# Antibody swaps against the ribosomal processing cysteine protease Prp

Target, Prp from Furfurilactobacillus: MIKVDISRNAKRQPVRFVMTGHAGAGDYGEDIVCAAASVLAITTVNALDEIAGVHPTISSDDDNGGFLEVVINDRNQAAETILATFILGMTQVAQKYTQFVTISDGHIN

Starting antibody Fv (heavy chain H: and light chain L:, each numbered sequentially): VH: EVKLVESEGGLVQPGSSMKFSCTASGFTFSKYDMAWVRQVPGKGLEWVANINSKGDKTDYLDSLKSRFIISRDNAKNILYLQMSSLKSEDTATYYCARQKGFSVFLYWGQGTTLTVSS VL: DIVMTQSQKFMSTSVGDRVSVTCKASQNSIFGTAWYQQKPGQSPKALIYSTVNRASGVPDRFTGSGSGTDFTLTINNVQSEDLAYFCQQSYKNRFTFGGGTKLEIK

The predicted pose of the binder on its target:
Amino acid sequence: MIKVDISRNAKRQPVRFVMTGHAGAGDYGEDIVCAAASVLAITTVNALDEIAGVHPTISSDDDNGGFLEVVINDRNQAAETILATFILGMTQVAQKYTQFVTISDGHIN
Amino acid sequence: EVKLVESEGGLVQPGSSMKFSCTASGFTFSKYDMAWVRQVPGKGLEWVANINSKGDKTDYLDSLKSRFIISRDNAKNILYLQMSSLKSEDTATYYCARQKGFSVFLYWGQGTTLTVSS
Amino acid sequence: DIVMTQSQKFMSTSVGDRVSVTCKASQNSIFGTAWYQQKPGQSPKALIYSTVNRASGVPDRFTGSGSGTDFTLTINNVQSEDLAYFCQQSYKNRFTFGGGTKLEIK
């Protein structure tokens, strides 16, 4: 199962997302869902860089309980739109594939 | 234009230390993760180390972790590689590179050659 | 760590040919594969990232493809300057390169 944890600041803006679980370990029906989640995450990271001109901090480390961590350090209006699109997409994947993806959306003060 | 220029290489004896610098221009250096990649004669390309944009997170090739230190000076736009206890197998051309996340190194310096020979 | 294997160290070809350079990863990576070209005496140049995306300024005669652990760089209309190609992936904040494939132009 893939878990997506979204963290927001006091203004409810996304500041961090972490994807954990065995995304790429499954070889059966999970491959389609893992691919969808992975494409959303990687496209979002690329769009933040290429479209919004912001450069999030990225870590890929299973030892910390996550296979992808993205921290948003800089913001502009384009970055907010890209992140909102990512959350919309991941929410839809999680709602459609409830046995393979869960999403938690909470606050960090 | 993005530009990365490594410091001059050299010939050193085994056991020596050496420090390479890489001067960056044409982009906001403090916003980008950076790396060192080396090309060992006959073995191709080998990633050495990377450092995040803030300079507070580093990763190393496991065999080099005890001897090599990557660092950066964001005020001067300089990336560093400190190498100690050098061995003949460290003989290589060393490249400074700018990371695009964990997907690719989009920009490379011209390279600087280290020769470790007794 | 991921081991990147380019089983063909050398390939003979002619100017104008279509060539496929292959690379196999020992396991999956969510970041996909990058491809680099290197000419003699020059630093590597990024061609492809995330398996299929061309870097800025790279001609469309270079095409990346693949999925899972099998990746291909297709070079249409080989030029006399097309010499060496390396694949690369990342895993756990680290990077690994394939051993390279050198084109020998006849």
């Amino acid at each position: 199962m893939i878990k997506v944890d979204i963290s927001r600041n006091a203004k409810r803006q996304p500041v961090r997302f972490v994807m954990t679980g065995h995304a790429g370990a499954g070889d059966y029906g999970e491959d389609i869902v893992c691919a969808a989640a992975s494409v959303l995450a990687i496209t979002t990271v690329n769009a933040l860089d290429e479209i919004a001109g912001v450069h999030p901090t990225i870590s890929s480390d299973d030892d910390n309980g996550g296979f992808l961590e993205v921290v948003i350090n800089d913001r502009n209006q384009a970055a907010e739109t890209i992140l909102a699109t990512f959350i919309l997409g991941m929410t839809q994947v999680a709602q459609k594939y409830t046995q393979f993806v869960t999403i938690s959306d909470g606050h960090i003060n | 234009e993005v530009k990365l220029v490594e410091s001059e290489g050299g010939l050193v004896q085994p056991g020596s230390s050496m420090k390479f610098s890489c001067t960056a221009s044409g982009f906001t250096f403090s916003k980008y993760d950076m790396a060192w990649v080396r090309q060992v004669p006959g073995k191709g390309l080998e990633w050495v180390a990377n450092i995040n944009s803030k300079g507070d997170k580093t990763d190393y090739l496991d065999s080099l972790k005890s001897r090599f230190i990557i660092s950066r000076d964001n005020a001067k736009n300089i990336l560093y590689l400190q190498m100690s206890s050098l061995k003949s197998e460290d003989t290589a051309t060393y490249y400074c590179a700018r990371q695009k996340g964990f997907s690719v190194f989009l920009y490379w310096g011209q390279g600087t050659t280290l020769t470790v020979s007794s | 760590d991921i081991v990147m294997t380019q089983s063909q160290k050398f390939m003979s070809t002619s100017v104008g040919d279509r060539v496929s350079v292959t690379c196999k990863a020992s396991q999956n990576s969510i970041f996909g594969t990058a491809w680099y070209q290197q000419k003699p005496g020059q630093s590597p140049k990024a061609l492809i990232y995330s398996t299929v995306n061309r870097a800025s300024g790279v001609p469309d005669r270079f095409t990346g493809s693949g999925s899972g652990t099998d990746f291909t760089l297709t070079i249409n209309n080989v030029q006399s300057e097309d010499l060496a190609y390396f694949c690369q992936q990342s895993y756990k904040n680290r990077f690994t390169f394939g051993g390279g494939t050198k084109l020998e132009i006849k």

Nothing here is measured in a lab: every structure and outcome is a computed prediction.

## L:Ala55Val/Tyr91Lys/Asn93Lys

Problem: How would these swaps in CDR-L2 and CDR-L3 change the interaction with the target?

Solution: They are predicted to weaken it. Neither the start nor this variant, with its two extra positive charges, docks convincingly, so contacts offer no explanation. The start remains the working design.

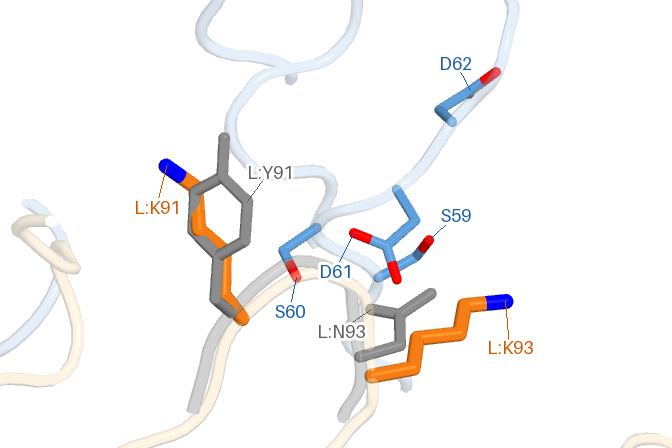
L:Tyr91Lys/Asn93Lys with target Ser59, Ser60, Asp61 and Asp62, showing old side chains in gray, new ones in orange and target residues in blue. Throughout, dashed lines are the polar contacts of just the one model drawn; only those that persist from model to model count as bonds in the text.

## H:Ser53Gln/Gly101Ala

Problem: Is this variant an improvement or a regression over the working design?

Solution: A predicted improvement, and a defined pose emerges. In CDR-H2, H:Gln53 hydrogen-bonds to the backbone of target His55 and rests against Asn73, plausibly because glutamine reaches farther than serine. In CDR-H3, H:Ala101 grazes target Val45, Pro56 and Ile58. Either swap may be responsible, and both are kept.

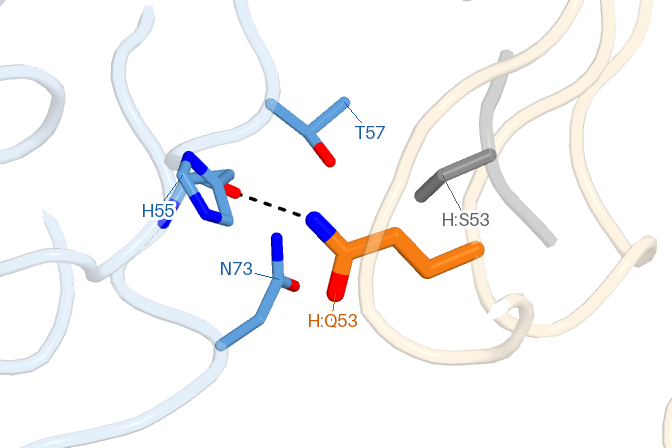
H:Ser53Gln with target His55, Thr57 and Asn73.

## H:Asp33Ser and L:Ile30Thr/Lys92Leu

Problem: Do these swaps hurt or help binding?

Solution: Neither, in the prediction, and they are left behind. H:Ser33 loses a faint contact with target Thr57, and L:Thr30 trades packing on Phe67 for a brush with Val39. L:Leu92 gives up lysine's salt bridge to target Asp62 but packs against hydrophobic Ile42 and Leu68. The pose shifts, exchanging other polar contacts, so gains and losses may cancel.

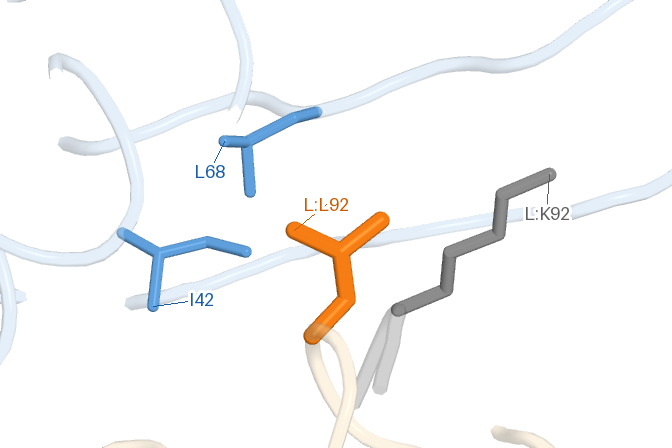
L:Lys92Leu with target Ile42 and Leu68, the old binder overlaid on the new pose.

## H:Ala101Tyr

Problem: How would this CDR-H3 swap change the interaction?

Solution: It is predicted to weaken it sharply, leaving no reliable pose. Alanine sits lightly against target Val45, Pro56 and Ile58, and that space is probably too tight for an aromatic ring. H:Ala101 stays.

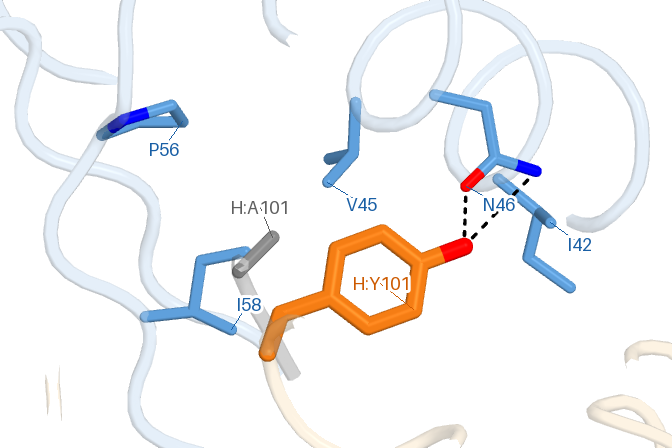
H:Ala101Tyr with target Ile42, Val45, Asn46, Pro56 and Ile58.

## L:Ile30Leu/Tyr49Arg

Problem: Is this variant a step forward or back?

Solution: A predicted step back, so it is dropped. In CDR-L1, position 30 moves its packing from target Phe67 to Leu68. In the framework, L:Arg49 replaces tyrosine's hydrogen bond to target Glu50 with a salt bridge, while L:Lys92 gains contacts with Ser60 and Asp61. These favorable-looking contacts do not explain the decline.

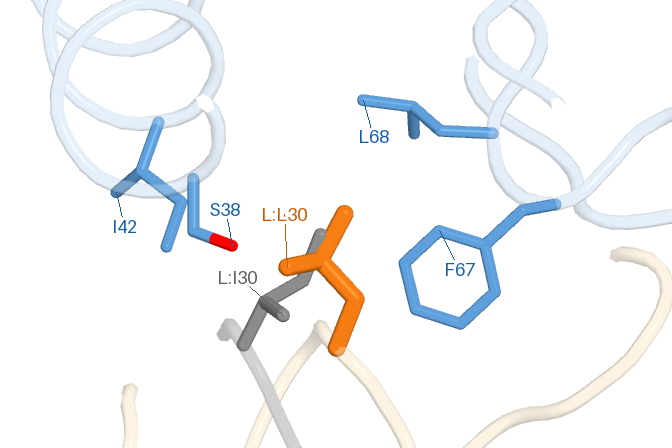
L:Ile30Leu with target Ser38, Ile42, Phe67 and Leu68.

## L:Tyr49His

Problem: Does this framework swap hurt or help binding?

Solution: Neither, as modelled. The shorter histidine loses the hydrogen bond to target Glu50 and only skims Asn46 and Glu50, suggesting that this bond is dispensable. The working design keeps tyrosine.

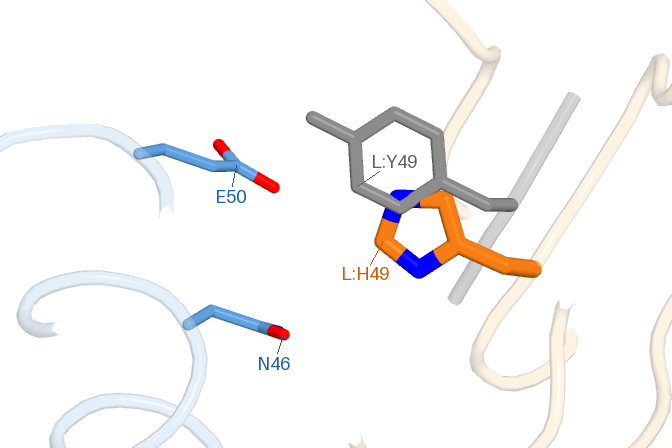
L:Tyr49His with target Asn46 and Glu50.

## H:Asp33Gly/Gln53Ser and L:Ile30Met

Problem: How would these swaps change the interaction?

Solution: They are predicted to weaken it greatly and are discarded. With no dependable pose, H:Gln53's bond to target His55 and L:Ile30's packing on Phe67 are no longer seen. Returning to the short serine is one suspect, but a flexible glycine in CDR-H1 or the methionine could also contribute.

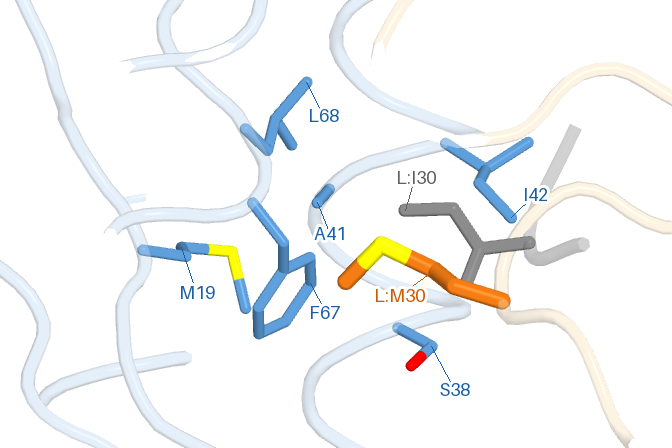
L:Ile30Met with target Met19, Ser38, Ala41, Ile42, Phe67 and Leu68.

## H:Tyr32Phe and L:Tyr49Pro/Asn93Asp

Problem: Is this variant an improvement or a regression?

Solution: A large predicted regression, without a settled pose, so nothing is kept. H:Phe32 lacks the hydroxyl with which tyrosine can hydrogen-bond to target His55. L:Pro49 removes the bond to target Glu50 and may distort the framework. L:Asp93 puts negative charge where asparagine meets target Ser59, near an acidic loop. Any of these could matter.

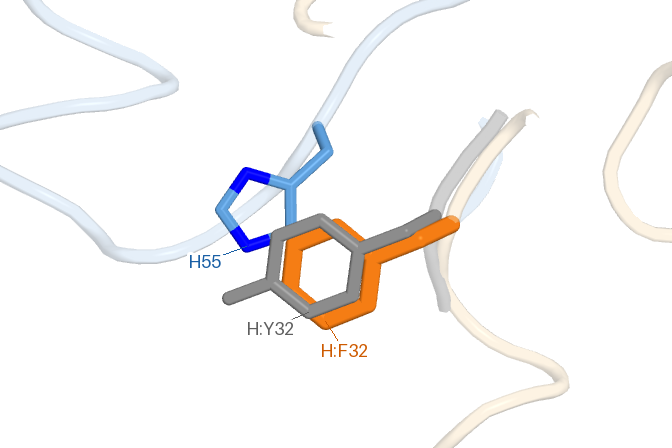
H:Tyr32Phe with target His55, the variant overlaid on the earlier design's pose.

## H:Asn52Ser and L:Ser50Gln

Problem: Do these swaps hurt or help binding?

Solution: They are predicted to help, and both enter the working design. In CDR-L2, serine only grazes Asn46 on the target's helix, whereas the longer L:Gln50 hydrogen-bonds to it. Heavy position 52 has no lasting contact either way. L:Lys92 gains a backbone bond to target Ser60 and loses its Asp62 salt bridge. Glutamine's reach is a plausible cause, though it is not tested alone.

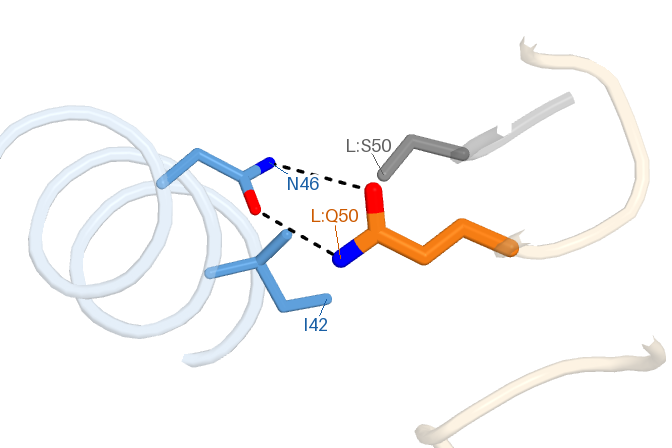
L:Ser50Gln with target Ile42 and Asn46.

## H:Gln99Leu

Problem: How would this CDR-H3 swap change the interaction?

Solution: It is predicted to strengthen it, and it is kept. Neither residue holds a contact with the target, so the effect is probably indirect, perhaps through loop shape. H:Phe102 moves from target Ile42 and Val45 to Ser60, while L:Ile30 and L:Phe31 now cover the hydrophobic Ile42.

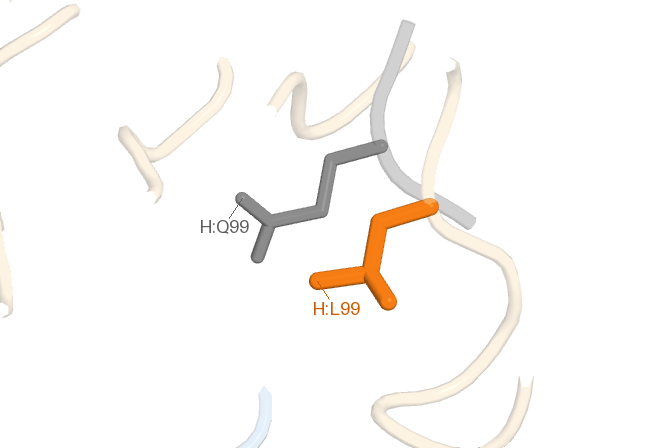
H:Gln99Leu, with no target residue near enough to draw.

## H:Asp33Ala and L:Tyr91His/Phe95Leu

Problem: Is this variant better or worse than the working design?

Solution: Better, by prediction, and all three swaps carry forward. In CDR-L3, L:His91 lies against target Asp62, where tyrosine has no stable contact; a compact polar ring may suit this acidic loop. H:Ala33 and L:Leu95 make no lasting contacts. Elsewhere, L:Gln27 bonds to target Asp63, and H:Gln53 and H:Phe102 engage Thr57, while L:Ile30 leaves Phe67 and Leu68. No single swap can be credited.

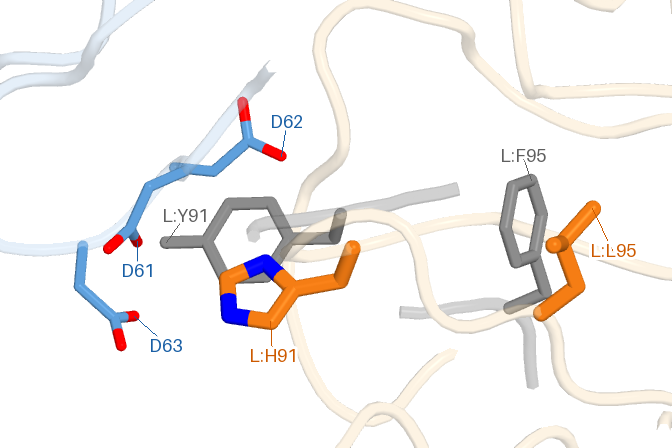
L:Tyr91His/Phe95Leu with target Asp61, Asp62 and Asp63.

## H:Thr58Ile and L:Arg94Lys

Problem: Do these swaps hurt or help binding?

Solution: Neither; predicted binding is on par. These CDR-H2 and CDR-L3 positions do not steadily touch the target before or after, which fits the outcome. The working design is unchanged.

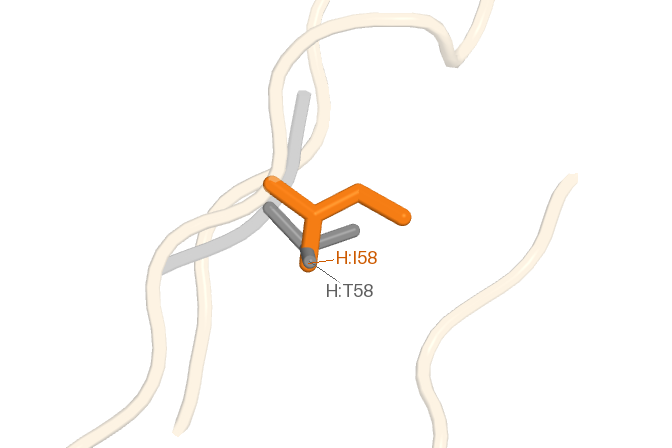
H:Thr58Ile, with no target residue within drawing range.

## H:Lys100Phe and L:Ser90Asp

Problem: How would these swaps change the interaction?

Solution: They are predicted to weaken it severely, leaving the pose uncertain, and are dropped. H:Lys100 forms salt bridges with target Asp49 and Glu50, which phenylalanine cannot do. L:Asp90 adds negative charge where serine brushes target Asp62. Both changes probably spoil the charge match.

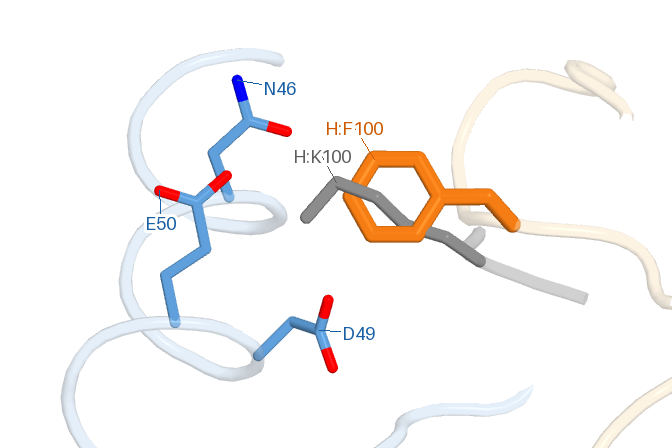
H:Lys100Phe with target Asn46, Asp49 and Glu50.

## H:Phe102His and L:Asn53Asp

Problem: Is this variant an improvement or a regression?

Solution: A large predicted regression, and it is set aside. H:Phe102 packs against target Thr57 and Ile58, whereas the more polar histidine hydrogen-bonds to Asn46. L:Asp53 loses asparagine's slight contact with target Asn46. The pose shifts, and CDR-L1 lets go of target His22, Asp62 and Asp63. New polar contacts, including H:Lys57 with target Glu69, apparently do not compensate.

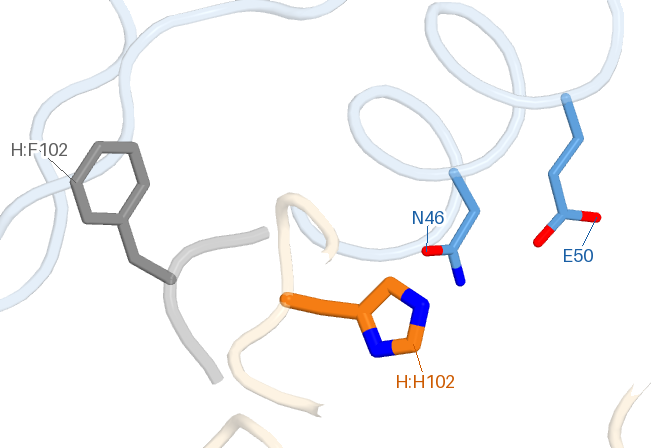
H:Phe102His with target Asn46 and Glu50, the old binder overlaid on the new pose.

## L:Ser29Ile/Gln50Ser

Problem: Do these swaps hurt or help binding?

Solution: They are predicted to hurt considerably and are not kept. L:Ser50 loses glutamine's hydrogen bond to target Asn46, and L:Ile29 loses serine's light touch on Asp62. Neighboring L:Gln27 and L:Ile30 release target Asp63 and His22, and H:Phe102 slips back toward Ile42 and Val45. This again suggests that L:Gln50 matters, although disturbing CDR-L1 could also explain it.

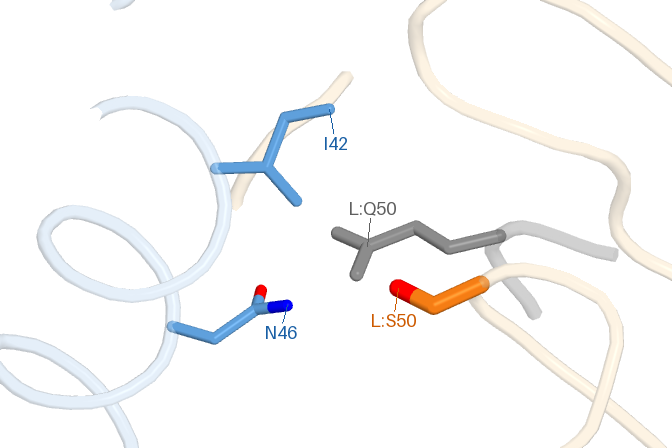
L:Gln50Ser with target Ile42 and Asn46.

## The best design

The best design carries H:Asp33Ala/Asn52Ser/Ser53Gln/Gln99Leu/Gly101Ala and L:Ser50Gln/Tyr91His/Phe95Leu. It has a confidently modelled interface and is predicted to bind far better than the start.

Its sequence: VH: EVKLVESEGGLVQPGSSMKFSCTASGFTFSKYAMAWVRQVPGKGLEWVANISQKGDKTDYLDSLKSRFIISRDNAKNILYLQMSSLKSEDTATYYCARLKAFSVFLYWGQGTTLTVSS VL: DIVMTQSQKFMSTSVGDRVSVTCKASQNSIFGTAWYQQKPGQSPKALIYQTVNRASGVPDRFTGSGSGTDFTLTINNVQSEDLAYFCQQSHKNRLTFGGGTKLEIK

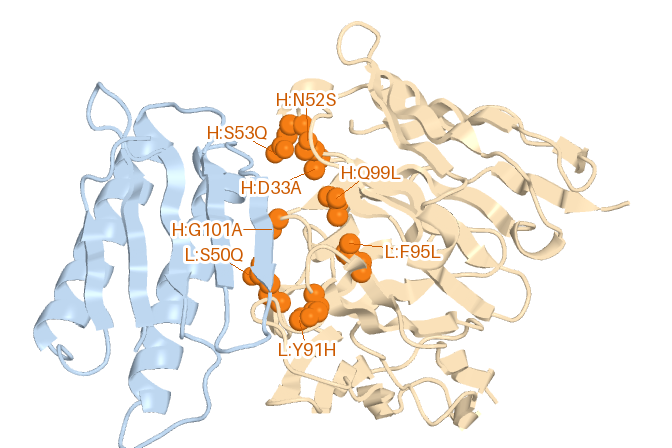
The whole final complex, with the target in pale blue, the binder in pale orange and side chains that differ from the start as orange spheres.

## What this target wants from a binder

The predictions favor a hydrophobic center: L:Ile30 and L:Phe31 on target Ile42, L:Phe31 also on Ile58 and Leu68, and H:Phe102 on Thr57 and Ile58.

Around it, they favor lysines facing the target's acids: H:Lys100 at Asp49 and Glu50, H:Lys31 at Asp74, and L:Lys92 at Asp63. Polar side chains with enough reach complete the rim: H:Gln53 at target His55 and Thr57, H:Tyr32 at His55, L:Gln50 at Asn46, L:Gln27 at Asp63, and L:Asn93 along the backbone of Ile58 and Ser60.

Single swaps support leucine at H:99, favor alanine over bulky tyrosine at H:101, and suggest that L:49 tolerates histidine. Less certainly, because these changes come in combinations, the predictions disfavor shortening H:Gln53 or L:Gln50, removing H:Lys100's charge, making H:Phe102 polar, and placing aspartate near the target's acidic Asp61–Asp63 loop.